Student: How does a binder hold a long helical surface where oily and aromatic side chains alternate with charged and polar ones? Our target is the flagellar protein FliT from Paenibacillus, and the design is a 94-residue minibinder.

Target sequence: MSLSNNGKDWVAEWLMQLKDYYLEILKEPSFEAYERVSSHINKCYEELAIYSIGPEHKTELQEIQRYHHQLIDIIQFEQSQLRNKMDLLDRKQAANNQYQRYQASQESFFLDRKQ

Starting binder: EDEKKERKEIKKERKKLLKEIEKLDRELKKKMRKLEDYSPDGESRKEVVDQADSHGFLNSMAKIHRYLLLLARLMKKLRKIYKKKEKRRRKRRR

Tutor: It needs to cover the oily patches while giving nearby polar groups suitable partners, here mainly with its second helix. All the structures and outcomes are model predictions, and experiments might disagree. We compare each variant with the parent, the best design so far.

Student: Where does the L69E variant land relative to the parent?

Tutor: Below it, as predicted. In the second helix, binder Leu69 rests against target Tyr34, Glu35 and Ser38. Glutamate makes hydrogen bonds to target Ser38 and Asn42, but binder Arg73 loses its salt bridge to target Glu35. Replacing an oily side chain with an acid near another acid probably costs more than those bonds repay.

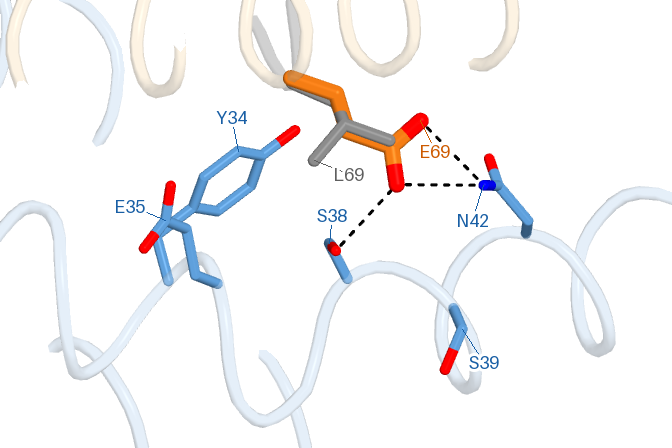
L69E beside target Tyr34, Glu35, Ser38 and Asn42, with the old side chain gray, the new one orange and target residues blue. Each close-up shows one of several predicted models, with close polar atoms joined by dashes; the description keeps to bonds found in a majority of the models.

Student: Would you judge that E36N makes a better or a worse binder?

Tutor: Neither; it is predicted to stay comparable. Binder Glu36, in the first helix, has no lasting contact with the target, and asparagine only grazes target Gln65 and His69. Little seems to be at stake here.

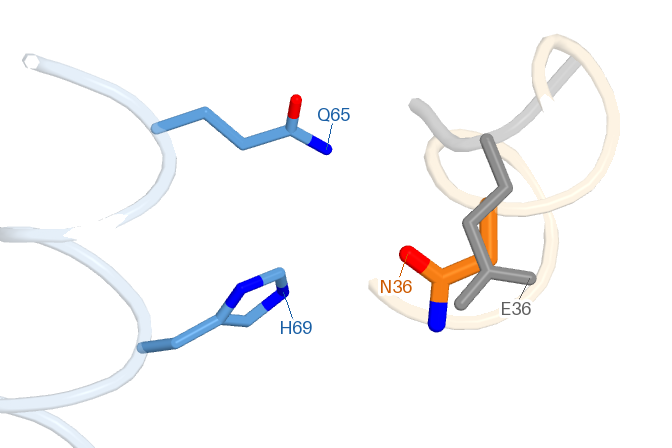
E36N near target Gln65 and His69.

Student: Do P40Y and K85V together give better affinity than the parent has?

Tutor: No, predicted affinity is about equal. In the binder's loop, Pro40 touches target Lys58, and tyrosine extends that contact to Leu61 and Gln62. In the second helix, valine keeps binder Lys85's contact with target Leu89 but cannot form its salt bridge to Asp90. The effects may cancel, or both may be small.

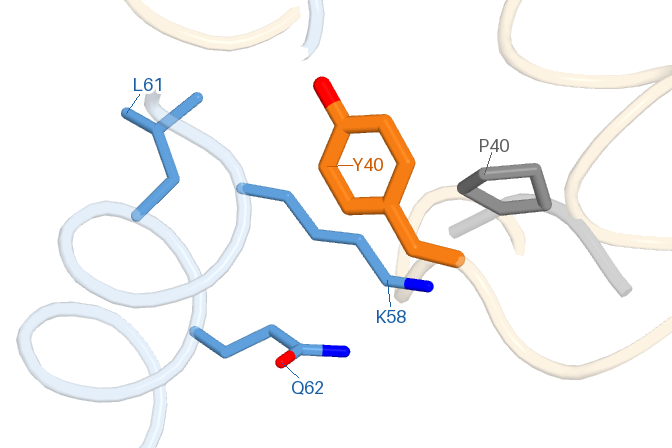
P40Y with target Lys58, Leu61 and Gln62.

Student: Where does the variant with A72D and Y82I fall?

Tutor: Far below the parent in the prediction. Binder Ala72 sits against target Phe31, and aspartate there brings a negative charge close to target Glu35. Further along the helix, isoleucine keeps binder Tyr82's contacts with target Leu82, Lys85 and Met86 but misses Leu89. Repulsion and lost packing are both plausible causes, and this pair cannot separate them.

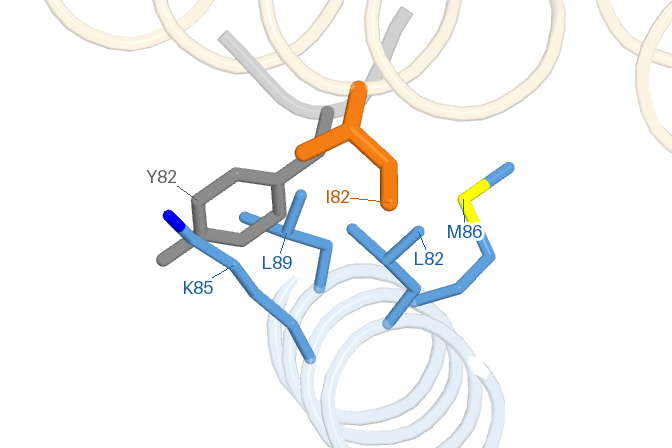
Y82I with target Leu82, Lys85, Met86 and Leu89.

Student: Do I21T and M32S make the binder better or worse?

Tutor: Neither, by the model's estimate. Both put smaller, polar side chains in the first helix. Binder Ile21 touches target Gln79, whereas threonine meets Ile72. Binder Met32 lies on target Ile72, whereas serine just brushes Gln62 and Gln65. Other contacts along this helix shift too, suggesting that it can settle in more than one way.

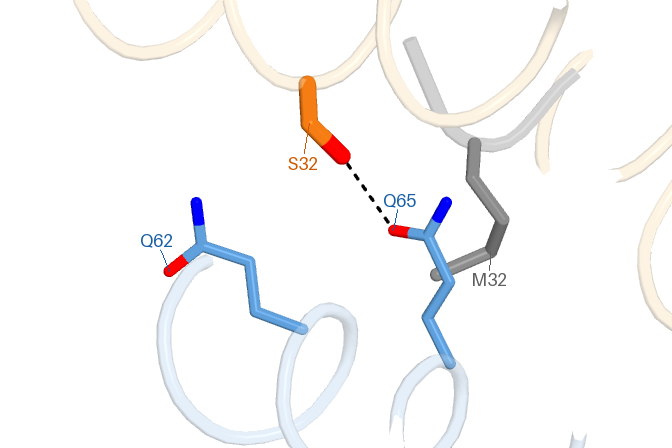
M32S near target Gln62 and Gln65, with the old binder laid onto the new pose.

Student: Does A72V improve affinity over the parent?

Tutor: Yes, predicted affinity is better, and this variant becomes the parent. Binder Ala72 reaches only target Phe31, while valine also meets Tyr34 and Glu35. Its short, branched, uncharged side chain probably fills spare room beside the aromatic rings. The gain comes even though binder His65 loses a hydrogen bond to target Asn42.

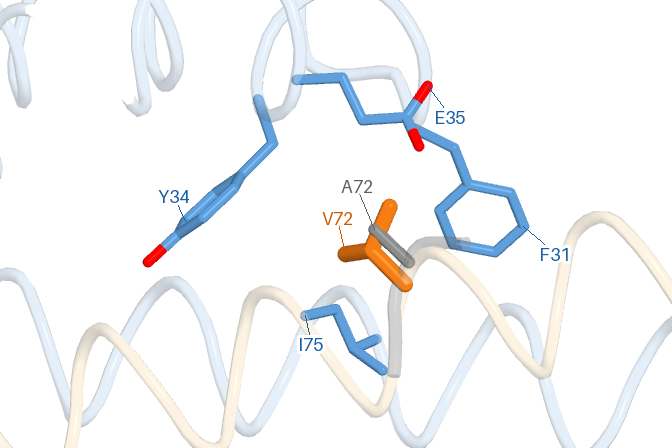
A72V among target Phe31, Tyr34, Glu35 and Ile75.

Student: Where do V72M and E86L place the design relative to that parent?

Tutor: Far below it, the model predicts. Methionine keeps binder Val72's contacts with target Phe31 and Tyr34 but trades Glu35 for Ile75, and binder Lys76 loses its salt bridge to target Glu35. Leucine settles onto target Leu89, which binder Glu86 hardly reaches. Crowding by methionine is a possibility, though two substitutions leave the cause open.

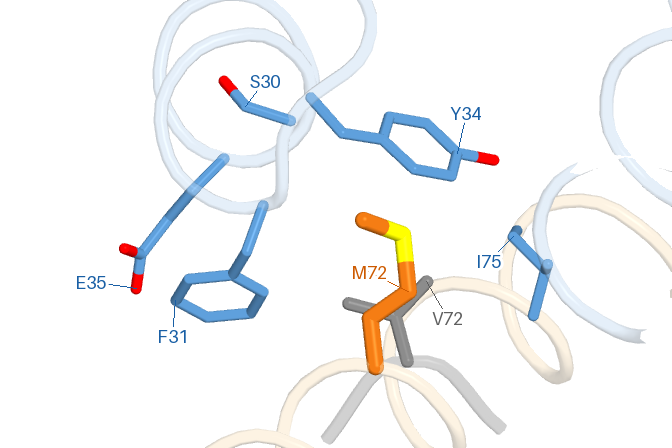
V72M with target Phe31, Tyr34, Glu35 and Ile75.

Student: Is the binder better or worse with V72L?

Tutor: It is predicted to be worse. Leucine also trades target Glu35 for Ile75. Meanwhile binder Leu69 comes away from target Tyr34 and Glu35, and binder Arg73 loses its salt bridge to that glutamate. I infer that a side chain longer than valine disturbs its neighbours' fit.

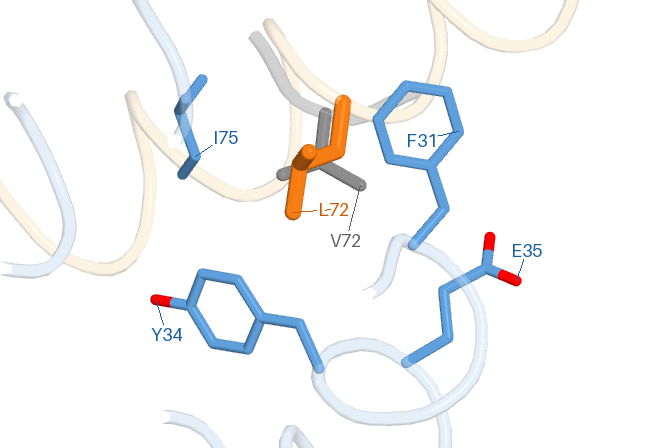
V72L with target Phe31, Tyr34, Glu35 and Ile75.

Student: On the Val72 parent, does E36N raise affinity?

Tutor: No, computed affinity is about equal. Binder Glu36 now skims target Gln65 and His69, and asparagine hydrogen-bonds to both. At the edge of an interface, such bonds may simply replace bonds to water.

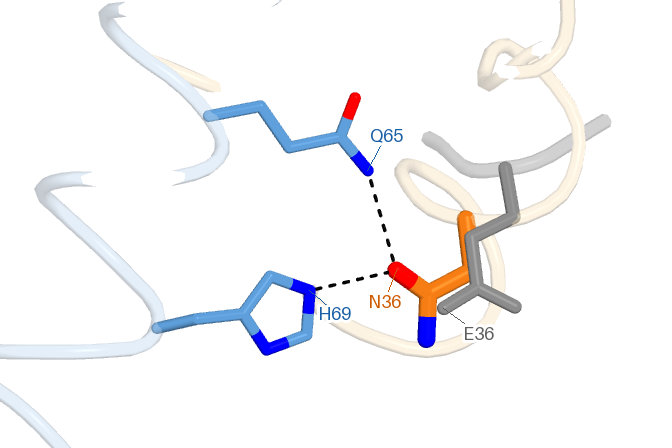
E36N beside target Gln65 and His69.

Student: Where does the L58M variant land?

Tutor: On par with the parent, as modelled. Binder Leu58, in the second helix, nestles among target Tyr45, Leu48, Ile53 and Leu61. Methionine keeps these contacts except Leu61. It is similar in bulk and also hydrophobic, which probably makes it an adequate replacement.

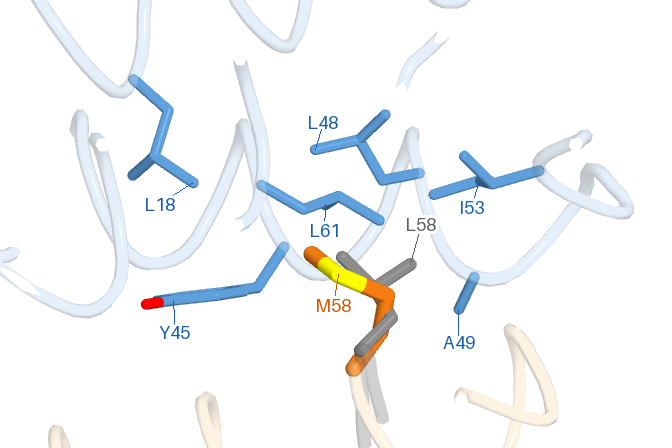
L58M among target Tyr45, Leu48, Ile53 and Leu61.

Student: Does E36Y make a better binder or a worse one?

Tutor: Neither; the prediction stays comparable. Where binder Glu36 makes only glancing contact, tyrosine lies against target Gln65, His68 and His69, hydrogen-bonding to His68 and the Gln65 backbone. However, binder Leu28 and Leu35 lose their contacts with target Ile72 and Gln65, which may offset the additions.

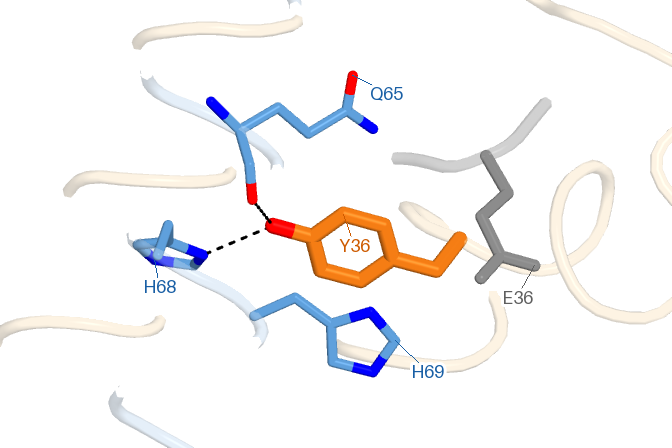
E36Y with target Gln65, His68 and His69.

Student: Do L68Q and E86D give better affinity?

Tutor: No, expected affinity is about equal. Glutamine retains binder Leu68's contacts with target Tyr34 and Ile72 and adds Ile75. Aspartate, like binder Glu86, scarcely reaches target Leu89. Despite its oily surroundings, binder position 68 apparently does not require leucine.

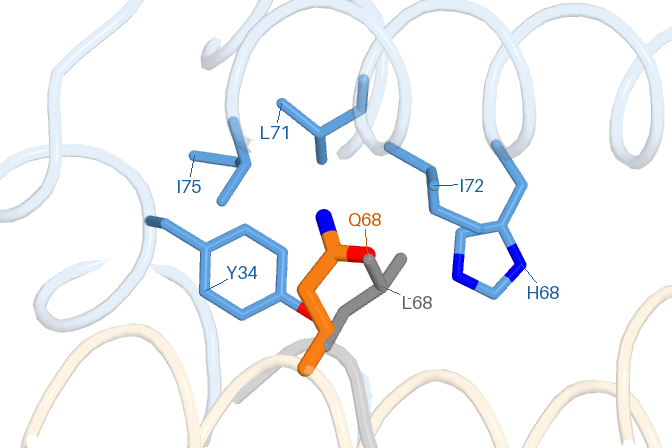
L68Q with target Tyr34, Ile72 and Ile75.

Student: Where does the variant with H55E and L68A stand?

Tutor: Above the parent in the prediction, so both substitutions are carried forward. Binder His55 hydrogen-bonds to the backbone of target Tyr51, in a loop. Glutamate bonds instead to the Ile53 backbone and rests against that residue. Alanine keeps binder Leu68's contact with target Tyr34 but gives up Ile72. In the first helix, binder Leu18 now touches target Arg83, and binder Glu22 forms a salt bridge with it. The binder may be seated better overall, but neither substitution can take the credit alone.

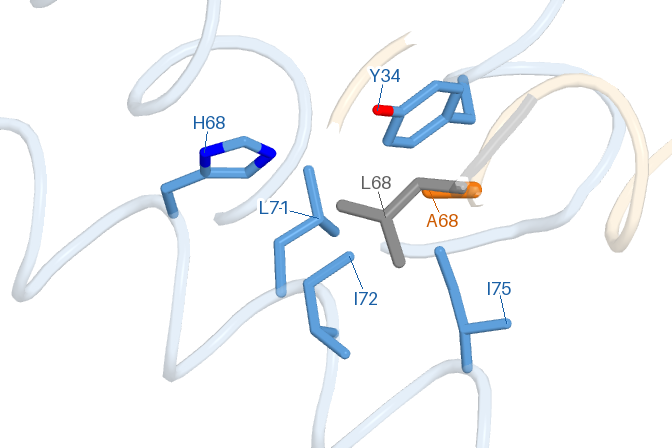
L68A with target Tyr34, Ile72 and Ile75.

Student: Do L58V and L71R make this parent better or worse?

Tutor: Much worse, the model predicts. Valine loses binder Leu58's contacts with target Tyr45, Leu48 and Leu61, keeping only Ile53. Arginine abandons binder Leu71's contact with target Ile75 for Gln76 and a hydrogen bond to Gln79. Both give up hydrophobic packing, so either could be responsible.

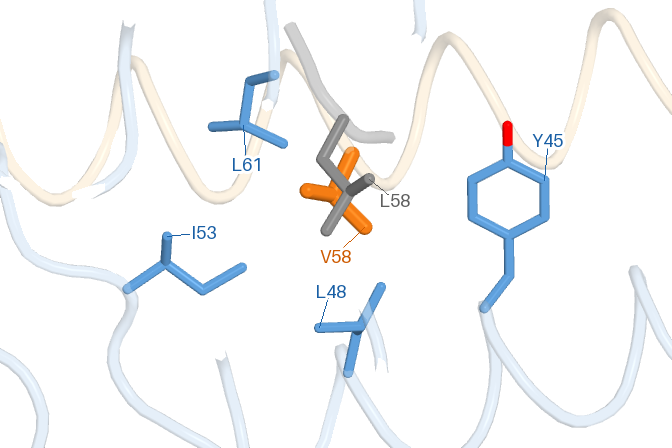
L58V with target Tyr45, Leu48, Ile53 and Leu61.

Student: Does V72M by itself give better affinity than the parent has?

Tutor: No, predicted affinity is far poorer, and here methionine is the only change. In this parent, binder Val72 touches target Phe31, Tyr34 and Ile75. Methionine touches the same residues, so those contacts do not explain the drop. Lost contacts elsewhere, including binder Leu18 with target Arg83 and binder Lys76 with target Glu32, could reflect a long side chain nudging the binder out of place.

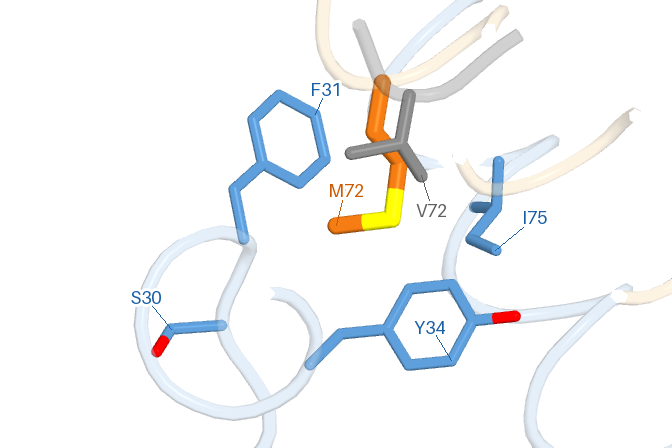
V72M beside target Phe31, Tyr34 and Ile75.

Student: Where does the E55Q variant land?

Tutor: On par, according to the model. Glutamine keeps binder Glu55's hydrogen bond to the target Ile53 backbone, though it no longer packs against that residue. The salt bridge from binder Glu22 to target Arg83 also goes. Neither that bridge nor a negative charge at binder position 55 seems essential.

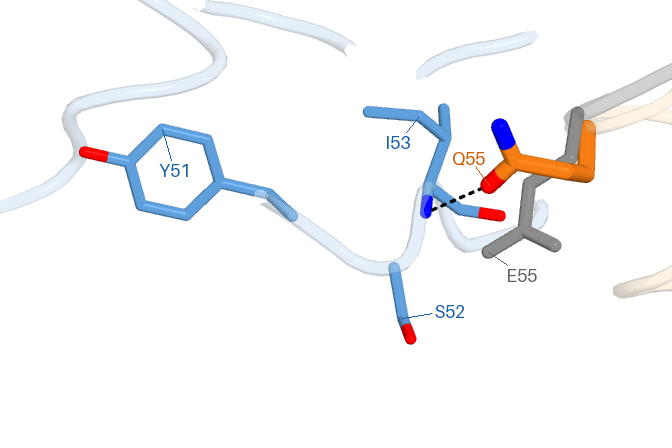
E55Q beside target Tyr51, Ser52 and Ile53.

Student: Is the binder better or worse with S54L and A62L?

Tutor: Neither; it is expected to stay comparable. Binder Ser54 touches target Ile53, and leucine spreads onto Gly54, Pro55 and Lys58 as well. Leucine in place of binder Ala62 still meets only target Tyr45. Binder Glu55 loses its hold on target Ile53, and binder Leu58 loses target Leu61, so the extra bulk may merely exchange old contacts for new.

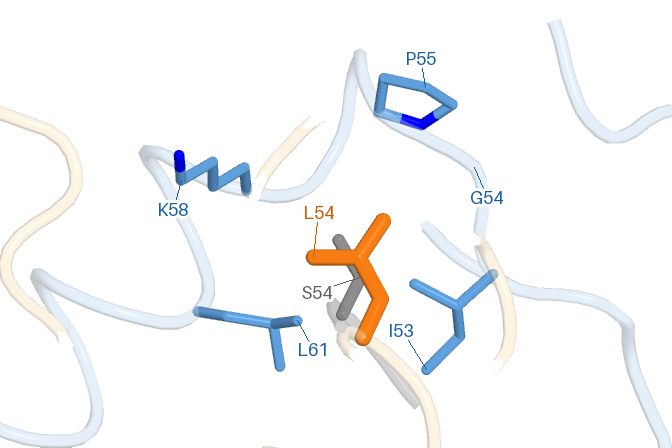
S54L with target Ile53, Gly54, Pro55 and Lys58.

Student: Which design is best overall?

Tutor: The parent carrying H55E, L68A and A72V. It is predicted to bind better than the starting design, and its interface is modelled with confidence.

Final binder: EDEKKERKEIKKERKKLLKEIEKLDRELKKKMRKLEDYSPDGESRKEVVDQADSEGFLNSMAKIHRYALLLVRLMKKLRKIYKKKEKRRRKRRR

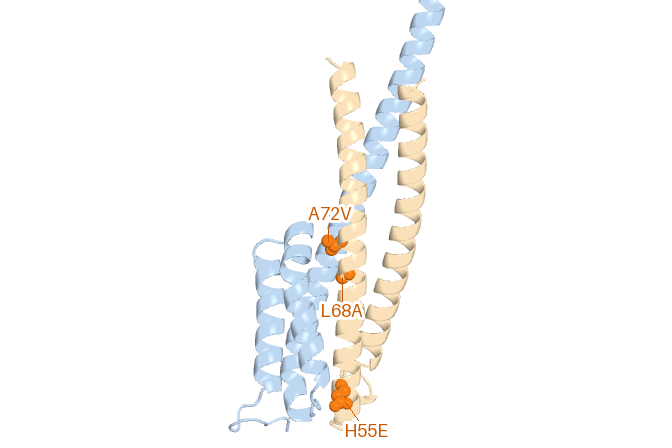
The final complex, with the target pale blue, the binder pale orange and side chains that differ from the start as orange spheres.

Student: What does this target want from a binder?

Tutor: The predictions favor a closely fitted hydrophobic face on the second helix. The clearest preference is at binder position 72, where valine suits target Phe31 and Tyr34 better than alanine, leucine or methionine does. Binder position 58 takes leucine or methionine among target Tyr45, Leu48 and Ile53, and position 69 prefers leucine to glutamate. Binder Leu71 and Tyr82 look worth keeping, though each is replaced only alongside another substitution.

Binder Phe57, Met61, His65, Met75 and Leu78 also line the modelled interface, while binder Arg73, Lys76 and Arg79 pair with target Glu35 and Glu32; none of these is varied. Alanine at binder position 68 is favored in combination with glutamate at 55, where glutamine does about as well in bonding to the target's loop.

The predictions argue against acids near target Glu35, long side chains at binder position 72 and, less certainly, a shorter one at 58. Extra contacts at the edges, from binder positions 36, 40 and 54, bring no clear predicted gain in the variants that carry them.